User: The target is a carbohydrate-binding protein from a Clostridiaceae bacterium: MKTINYEENGVKLSKKTIKVGDTVKLFYDGLLKKSGASQVKVHTGYNDEWEEADYIDMVPEGEAFVTEVTIKKHGYFNCAFVDPAGNWDNNSGANYSFKVTKPRSTSTKKTADKETKTTKTSKSTKTAAKKSAKSKKA

The starting minibinder has 93 residues: QSFFFFFKGFKFKDMLKYQKQQLENFEKKQPDLSINYRPVNMFRYNLSQRLKSKEAKKYSDEEKKEGEEFLKELEKRLEELKKEIEEEEKEQQ

Backbone model:
Amino acid sequence: MKTINYEENGVKLSKKTIKVGDTVKLFYDGLLKKSGASQVKVHTGYNDEWEEADYIDMVPEGEAFVTEVTIKKHGYFNCAFVDPAGNWDNNSGANYSFKVTKPRSTSTKKTADKETKTTKTSKSTKTAAKKSAKSKKA
Amino acid sequence: QSFFFFFKGFKFKDMLKYQKQQLENFEKKQPDLSINYRPVNMFRYNLSQRLKSKEAKKYSDEEKKEGEEFLKELEKRLEELKKEIEEEEKEQQ
Repeated sequence: MKTINYEENGVKLSKKTIKVGDTVKLFYDGLLKKSGASQVKVHTGYNDEWEEADYIDMVPEGEAFVTEVTIKKHGYFNCAFVDPAGNWDNNSGANYSFKVTKPRSTSTKKTADKETKTTKTSKSTKTAAKKSAKSKKA
Repeated sequence: QSFFFFFKGFKFKDMLKYQKQQLENFEKKQPDLSINYRPVNMFRYNLSQRLKSKEAKKYSDEEKKEGEEFLKELEKRLEELKKEIEEEEKEQQ
């Protein structure tokens, strides 16, 4: 089984499988850091349109730059990294993309796991509910 | 994909100054050829893209000339690094 792995580029998430509503750590120890950058921002977005686009300051932690990201959309989570001088590490133009699996069910599984703030995730799940309903026939 | 600057206050001259300083640091601190090649090539790529960008229309002639001269220096340095890597590989055959 093949999974998406950018660890040779110094890019990874704290979880191998991510889904809408997850909060994960994004680690960067790639070319910008190796070239001497003392600050890094990550540019994030979802799917081909880079929905919910954002620029997040990353914090040095050990041998990497780190930030937390809450996954907002089903499909693909994209990122690219930039230093203060405007150098980008964007995987040679392809960016770094991680598949986002189907959103958590809010109607069946969430009644068993209520501690997770399901109402706020339900807003995101409502946006993805058409896709969840399609995949579950629900 | 060419993303616009989001670190406000950094100008093209700051990019050139930064890359020049880091190249000097690489040559003094990191003698491993494979480690030096990739960061230098990333600088070359980014400088080349910046000079081809619409933003380059706003650069002065002096800035463009300095940028183009440094791009040639990066390309020359990369060719030298490539030759050194190839020679190392031959010695290990």

Where do they meet?

Model: Binder loop aromatics lie against target K41, Y55, V82 to A85 and W88, while two binder helices cover target L31, L32, S35 and N87. Every structure and binding effect here is computed, not measured. Each mutant builds on the incumbent, the best design so far.

User: Do F3L and F26Q together compromise recognition of the target?

Model: Yes, predicted recognition is severely compromised. Loop residue F3 packs on target W88, and F26, in helix 1, on target S35. Without these rings no reliable pose emerges, though either replacement could be responsible.

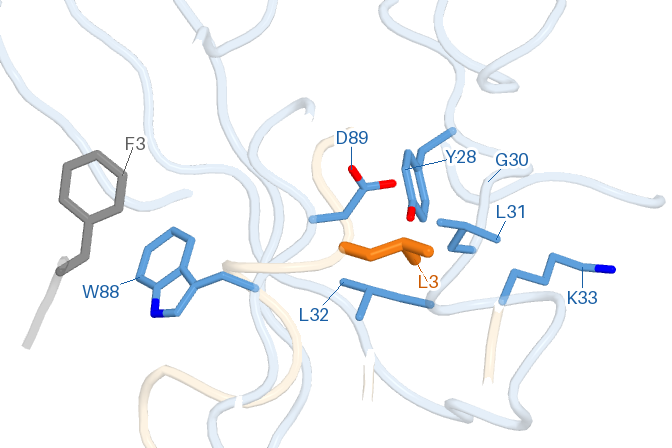
F3L near target L31, L32 and W88, overlaid on the earlier pose, with the old side chain gray, the new orange and target residues blue. Only one of the repeated predictions is pictured each time, with dashes for its possible hydrogen bonds; a bond that most other predictions lack is treated as absent in the text.

User: Does F43L help or hurt?

Model: It hurts predicted binding badly. F43, in helix 2, rests on target S35 and N87, and the mutant cannot be placed confidently. Leucine probably cannot replace that broad, flat surface.

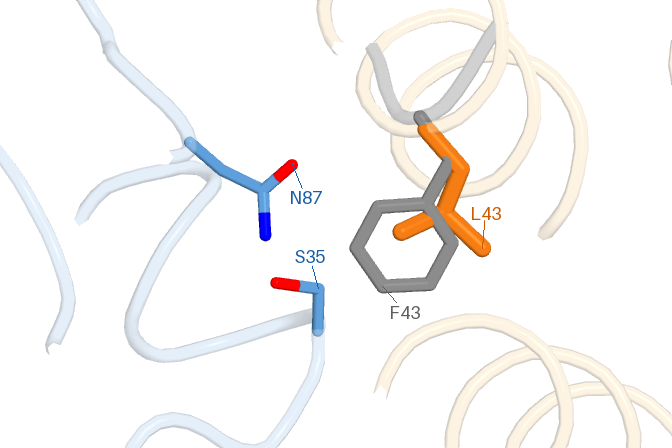
F43L beside target S35 and N87, overlaid on the earlier pose.

User: What's the verdict on M15F with N46E?

Model: Unfavourable, with far weaker predicted binding. M15, in helix 1, grazes target A85 and N87. N46, in helix 2, packs on target N87 and hydrogen-bonds to the W88 backbone. The mutant's pose is uncertain, and either added bulk or added charge could be the cause.

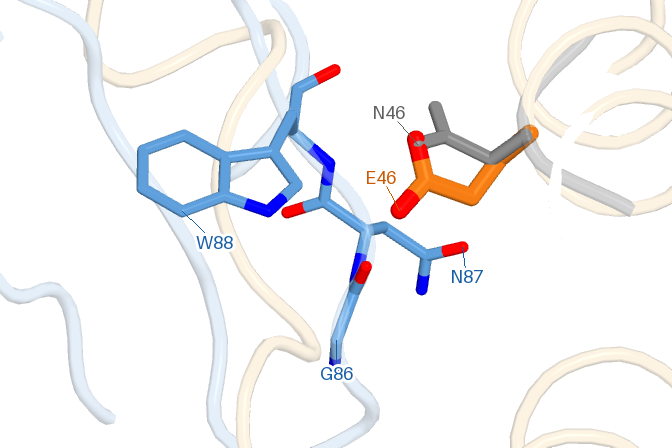
N46E near target G86, N87 and W88, overlaid on the earlier pose.

User: What happens to affinity when F7Y and P39L are introduced?

Model: Predicted affinity rises, making this the incumbent. Binder Y7 keeps the loop's contacts with target K41 and V82 to P84, and L39, like proline, packs on target S35. Leucine may suit helix 2 better, but neither replacement can be credited alone.

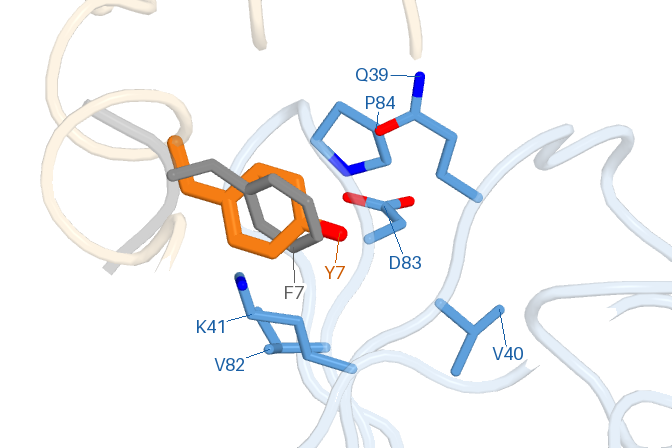
F7Y beside target K41, V82, D83 and P84.

User: Does I35L compromise recognition?

Model: No, predicted recognition improves, and the replacement is kept. In helix 2, isoleucine only brushes target L31 and K34. Leucine packs on K34, as binder L39 now does too. Branching farther from the backbone may help it reach the lysine.

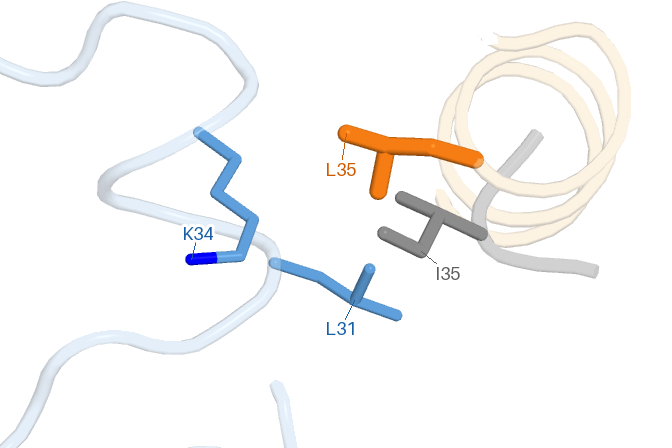
I35L beside target L31 and K34.

User: Does L39K help or hurt?

Model: Neither, by prediction, so leucine stays. Lysine gives up packing on target L31 and S35, but still lies against K34 and hydrogen-bonds to its backbone, perhaps an even trade.

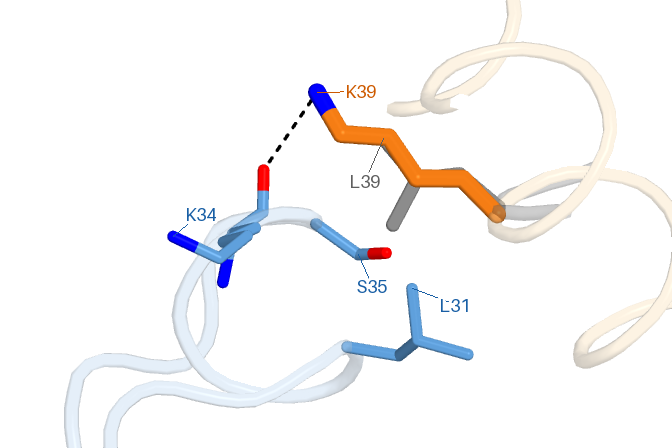
L39K beside target L31, K34 and S35.

User: What's the verdict on L35D?

Model: Unfavourable: modelled binding is much weaker. Aspartate forms a salt bridge with target K34, but both binder positions 35 and 39 stop packing on it. An exposed charge pair apparently cannot repay the lost nonpolar contact.

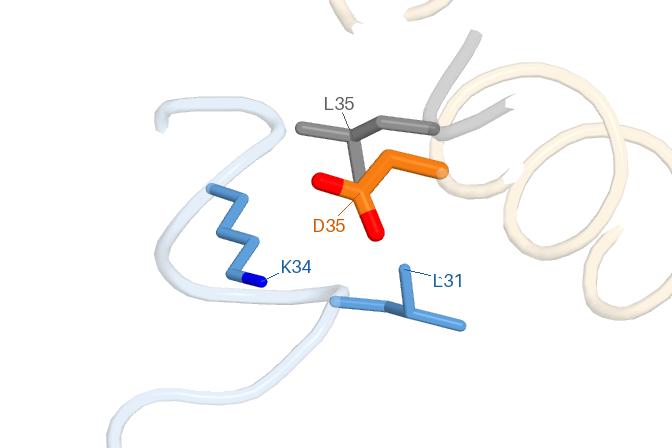
L35D beside target L31 and K34.

User: What happens to affinity with Y7F and L35I?

Model: Predicted affinity falls. Binder position 7 leaves target V82 to P84 for K41, and position 35 loses its close fit against target K34. The latter agrees with leucine's earlier advantage, leaving the ring's share unclear.

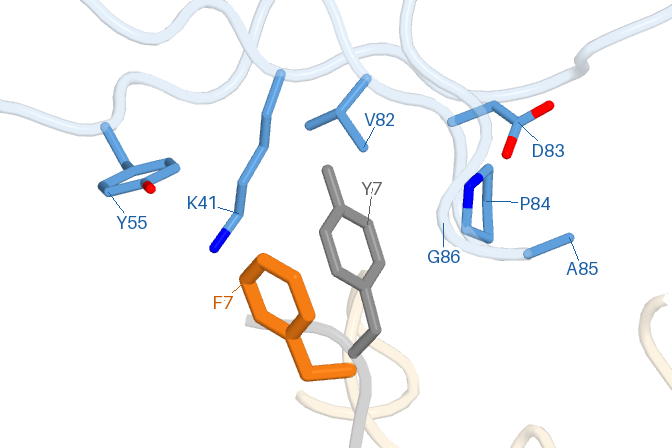
Y7F near target K41, Y55 and V82 to G86.

User: Does R50T compromise recognition?

Model: No, predicted recognition is essentially unaffected, and the incumbent stands. R50, in helix 2, hydrogen-bonds to the target A85 backbone, whereas threonine finds no lasting partner. That bond seems dispensable, although a shift in pose complicates the comparison.

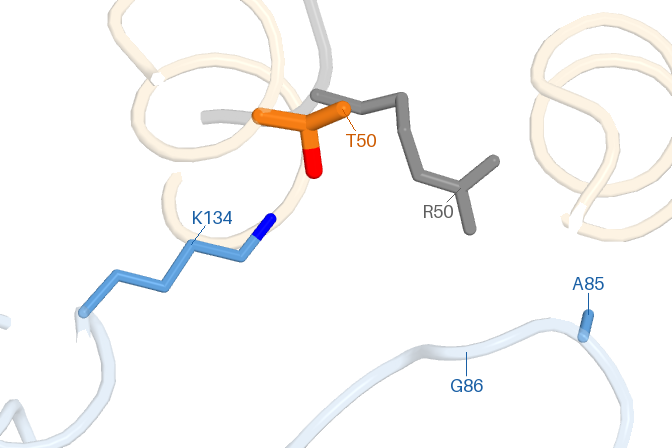
R50T with target A85, G86 and K134.

User: Does F10Q with L35D help or hurt?

Model: It hurts greatly in the prediction. The loop's F10 packs on target P84 and A85, which glutamine merely skims, and aspartate again swaps packing on target K34 for a salt bridge. L35D is very costly alone, so glutamine's effect is unresolved.

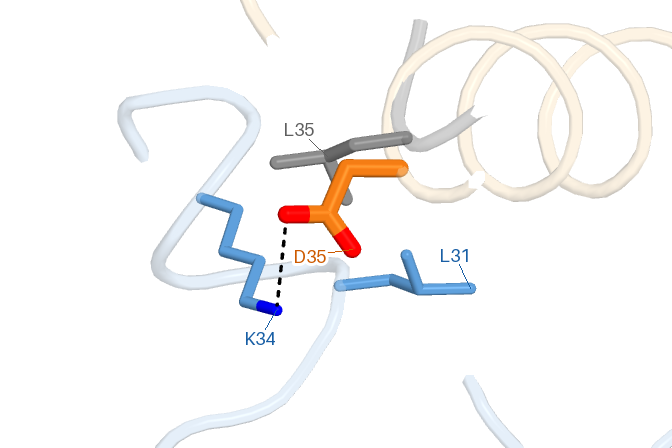
L35D, paired with F10Q, beside target L31 and K34.

User: What's the verdict on F6Y?

Model: Neutral. Predicted binding is about unchanged, so F6 stays. Either ring at this loop position packs on target K41 and Y55, and the hydroxyl seems to add nothing.

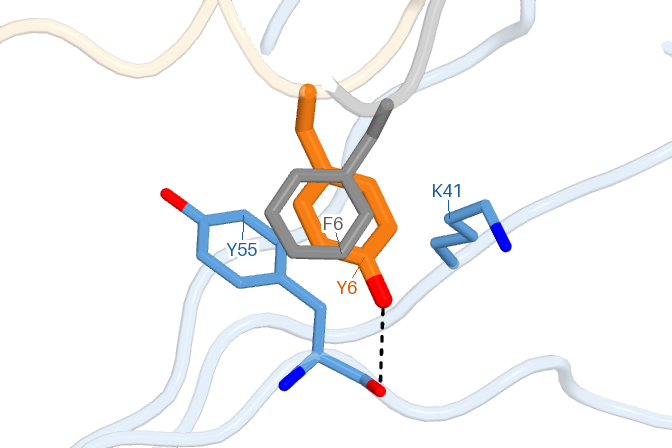
F6Y beside target K41 and Y55.

User: What happens to affinity with L39A?

Model: Predicted affinity holds steady, and L39 remains. Alanine loses the packing on target K34 and S35 and scarcely reaches L31. New contacts elsewhere, including binder Y7 on target Y55, may compensate.

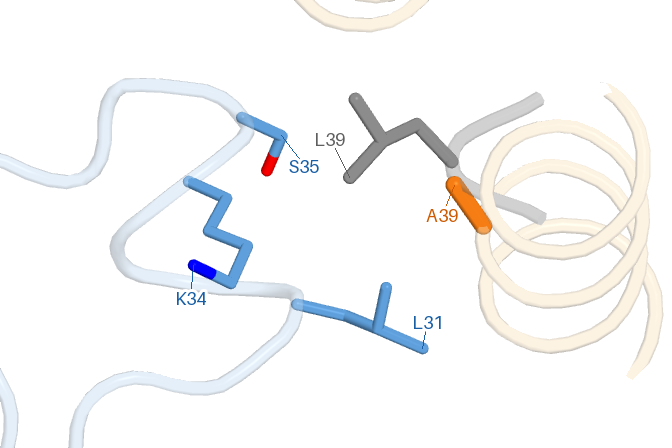
L39A beside target L31, K34 and S35.

User: Does F10Y compromise recognition?

Model: No, predicted recognition improves, giving a new incumbent. Tyrosine retains the packing on target P84 and A85 and adds backbone-to-backbone hydrogen bonds with both. Binder M15 also settles on target A85, and binder Y45 hydrogen-bonds to target N90. The hydroxyl has no evident partner, so the gain may come from how the loop sits.

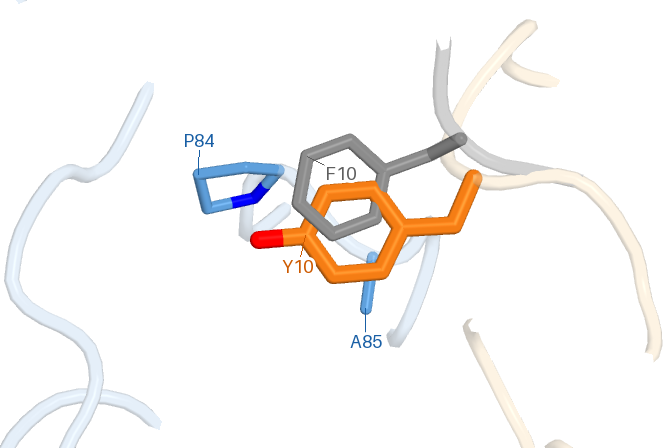
F10Y beside target P84 and A85.

User: Does F4Y with Q22H help or hurt?

Model: It hurts predicted binding. The loop's F4 packs on target W88, but tyrosine holds no stable contact. In helix 1, Q22 only grazes target S35 and G36, whereas histidine bonds to the S35 backbone and packs on G36. Losses elsewhere, including binder Y10's bond to target A85, may outweigh that.

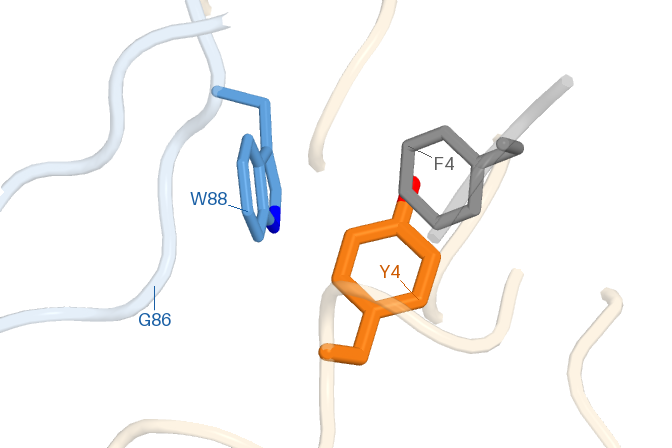
F4Y near target G86 and W88, with the old binder overlaid on the new pose.

User: What's the verdict on F4Y with F12I?

Model: Unfavourable, with weaker predicted binding. Binder Y4 only brushes target Y55 and W88, and Y10 again loses its bond to target A85. Position 12, in helix 1, has no consistent target contact either way, which points toward F4Y, though F12I could affect the fold.

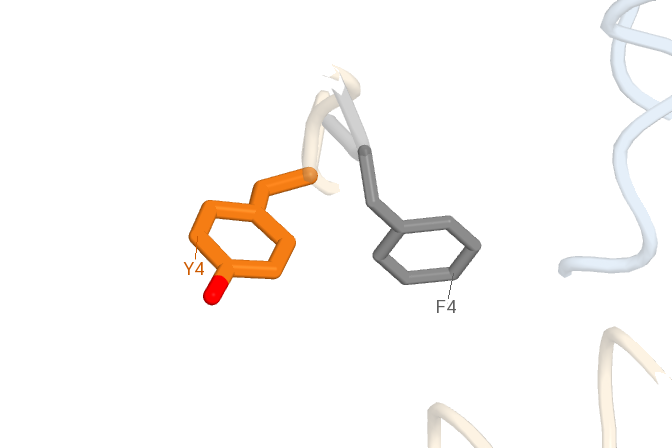
F4Y, with the old binder overlaid on the new pose and no target residue near enough to draw.

User: What happens to affinity with F4Y and Q19I?

Model: Predicted affinity falls sharply. Binder Y4 again leaves target W88. In helix 1, Q19 hydrogen-bonds to target N87, where isoleucine can only pack. That lost bond may explain the steeper drop, but neither replacement is tested alone.

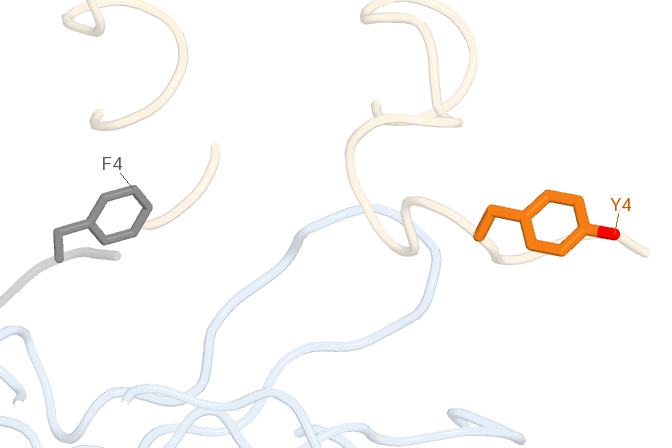
F4Y, paired with Q19I, with the old binder overlaid on the new pose and no target residue in range.

User: Which design is best overall?

Model: The incumbent carrying F7Y, F10Y, I35L and P39L, with a confidently modelled interface and far better predicted binding than the start: QSFFFFYKGYKFKDMLKYQKQQLENFEKKQPDLSLNYRLVNMFRYNLSQRLKSKEAKKYSDEEKKEGEEFLKELEKRLEELKKEIEEEEKEQQ

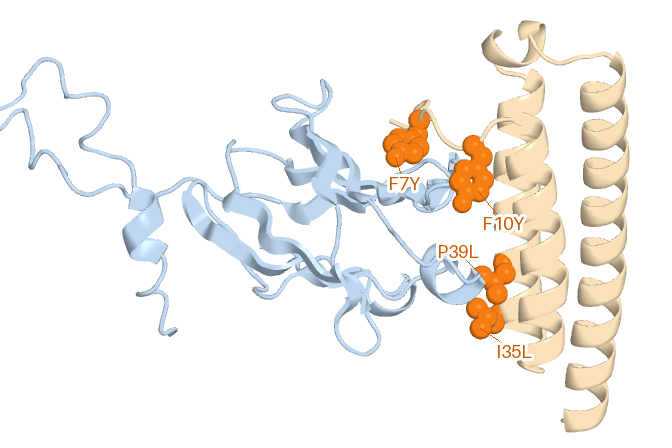
The final complex, with the target pale blue, the binder pale orange and the changed side chains as orange spheres.

User: What does this target want from a binder?

Model: The predictions favour an aromatic binder loop: F4 and F5 on target W88, Y7 against target K41, Y55, V82 and W88, and Y10 on target P84 and A85. In the helices, they favour leucine at 35 against target K34 and phenylalanine at 43 over target S35 and N87. Binder Q19 and N46 supply hydrogen bonds to target N87 and the W88 backbone. They look worth keeping, as do F3 and F26, though all four are changed only in pairs.

Binder position 6 accepts phenylalanine or tyrosine, 39 tolerates lysine or alanine, and 50 tolerates threonine. The predictions argue against leucine at 43, probably tyrosine at 4, and aspartate at 35, where a salt bridge comes at the expense of packing.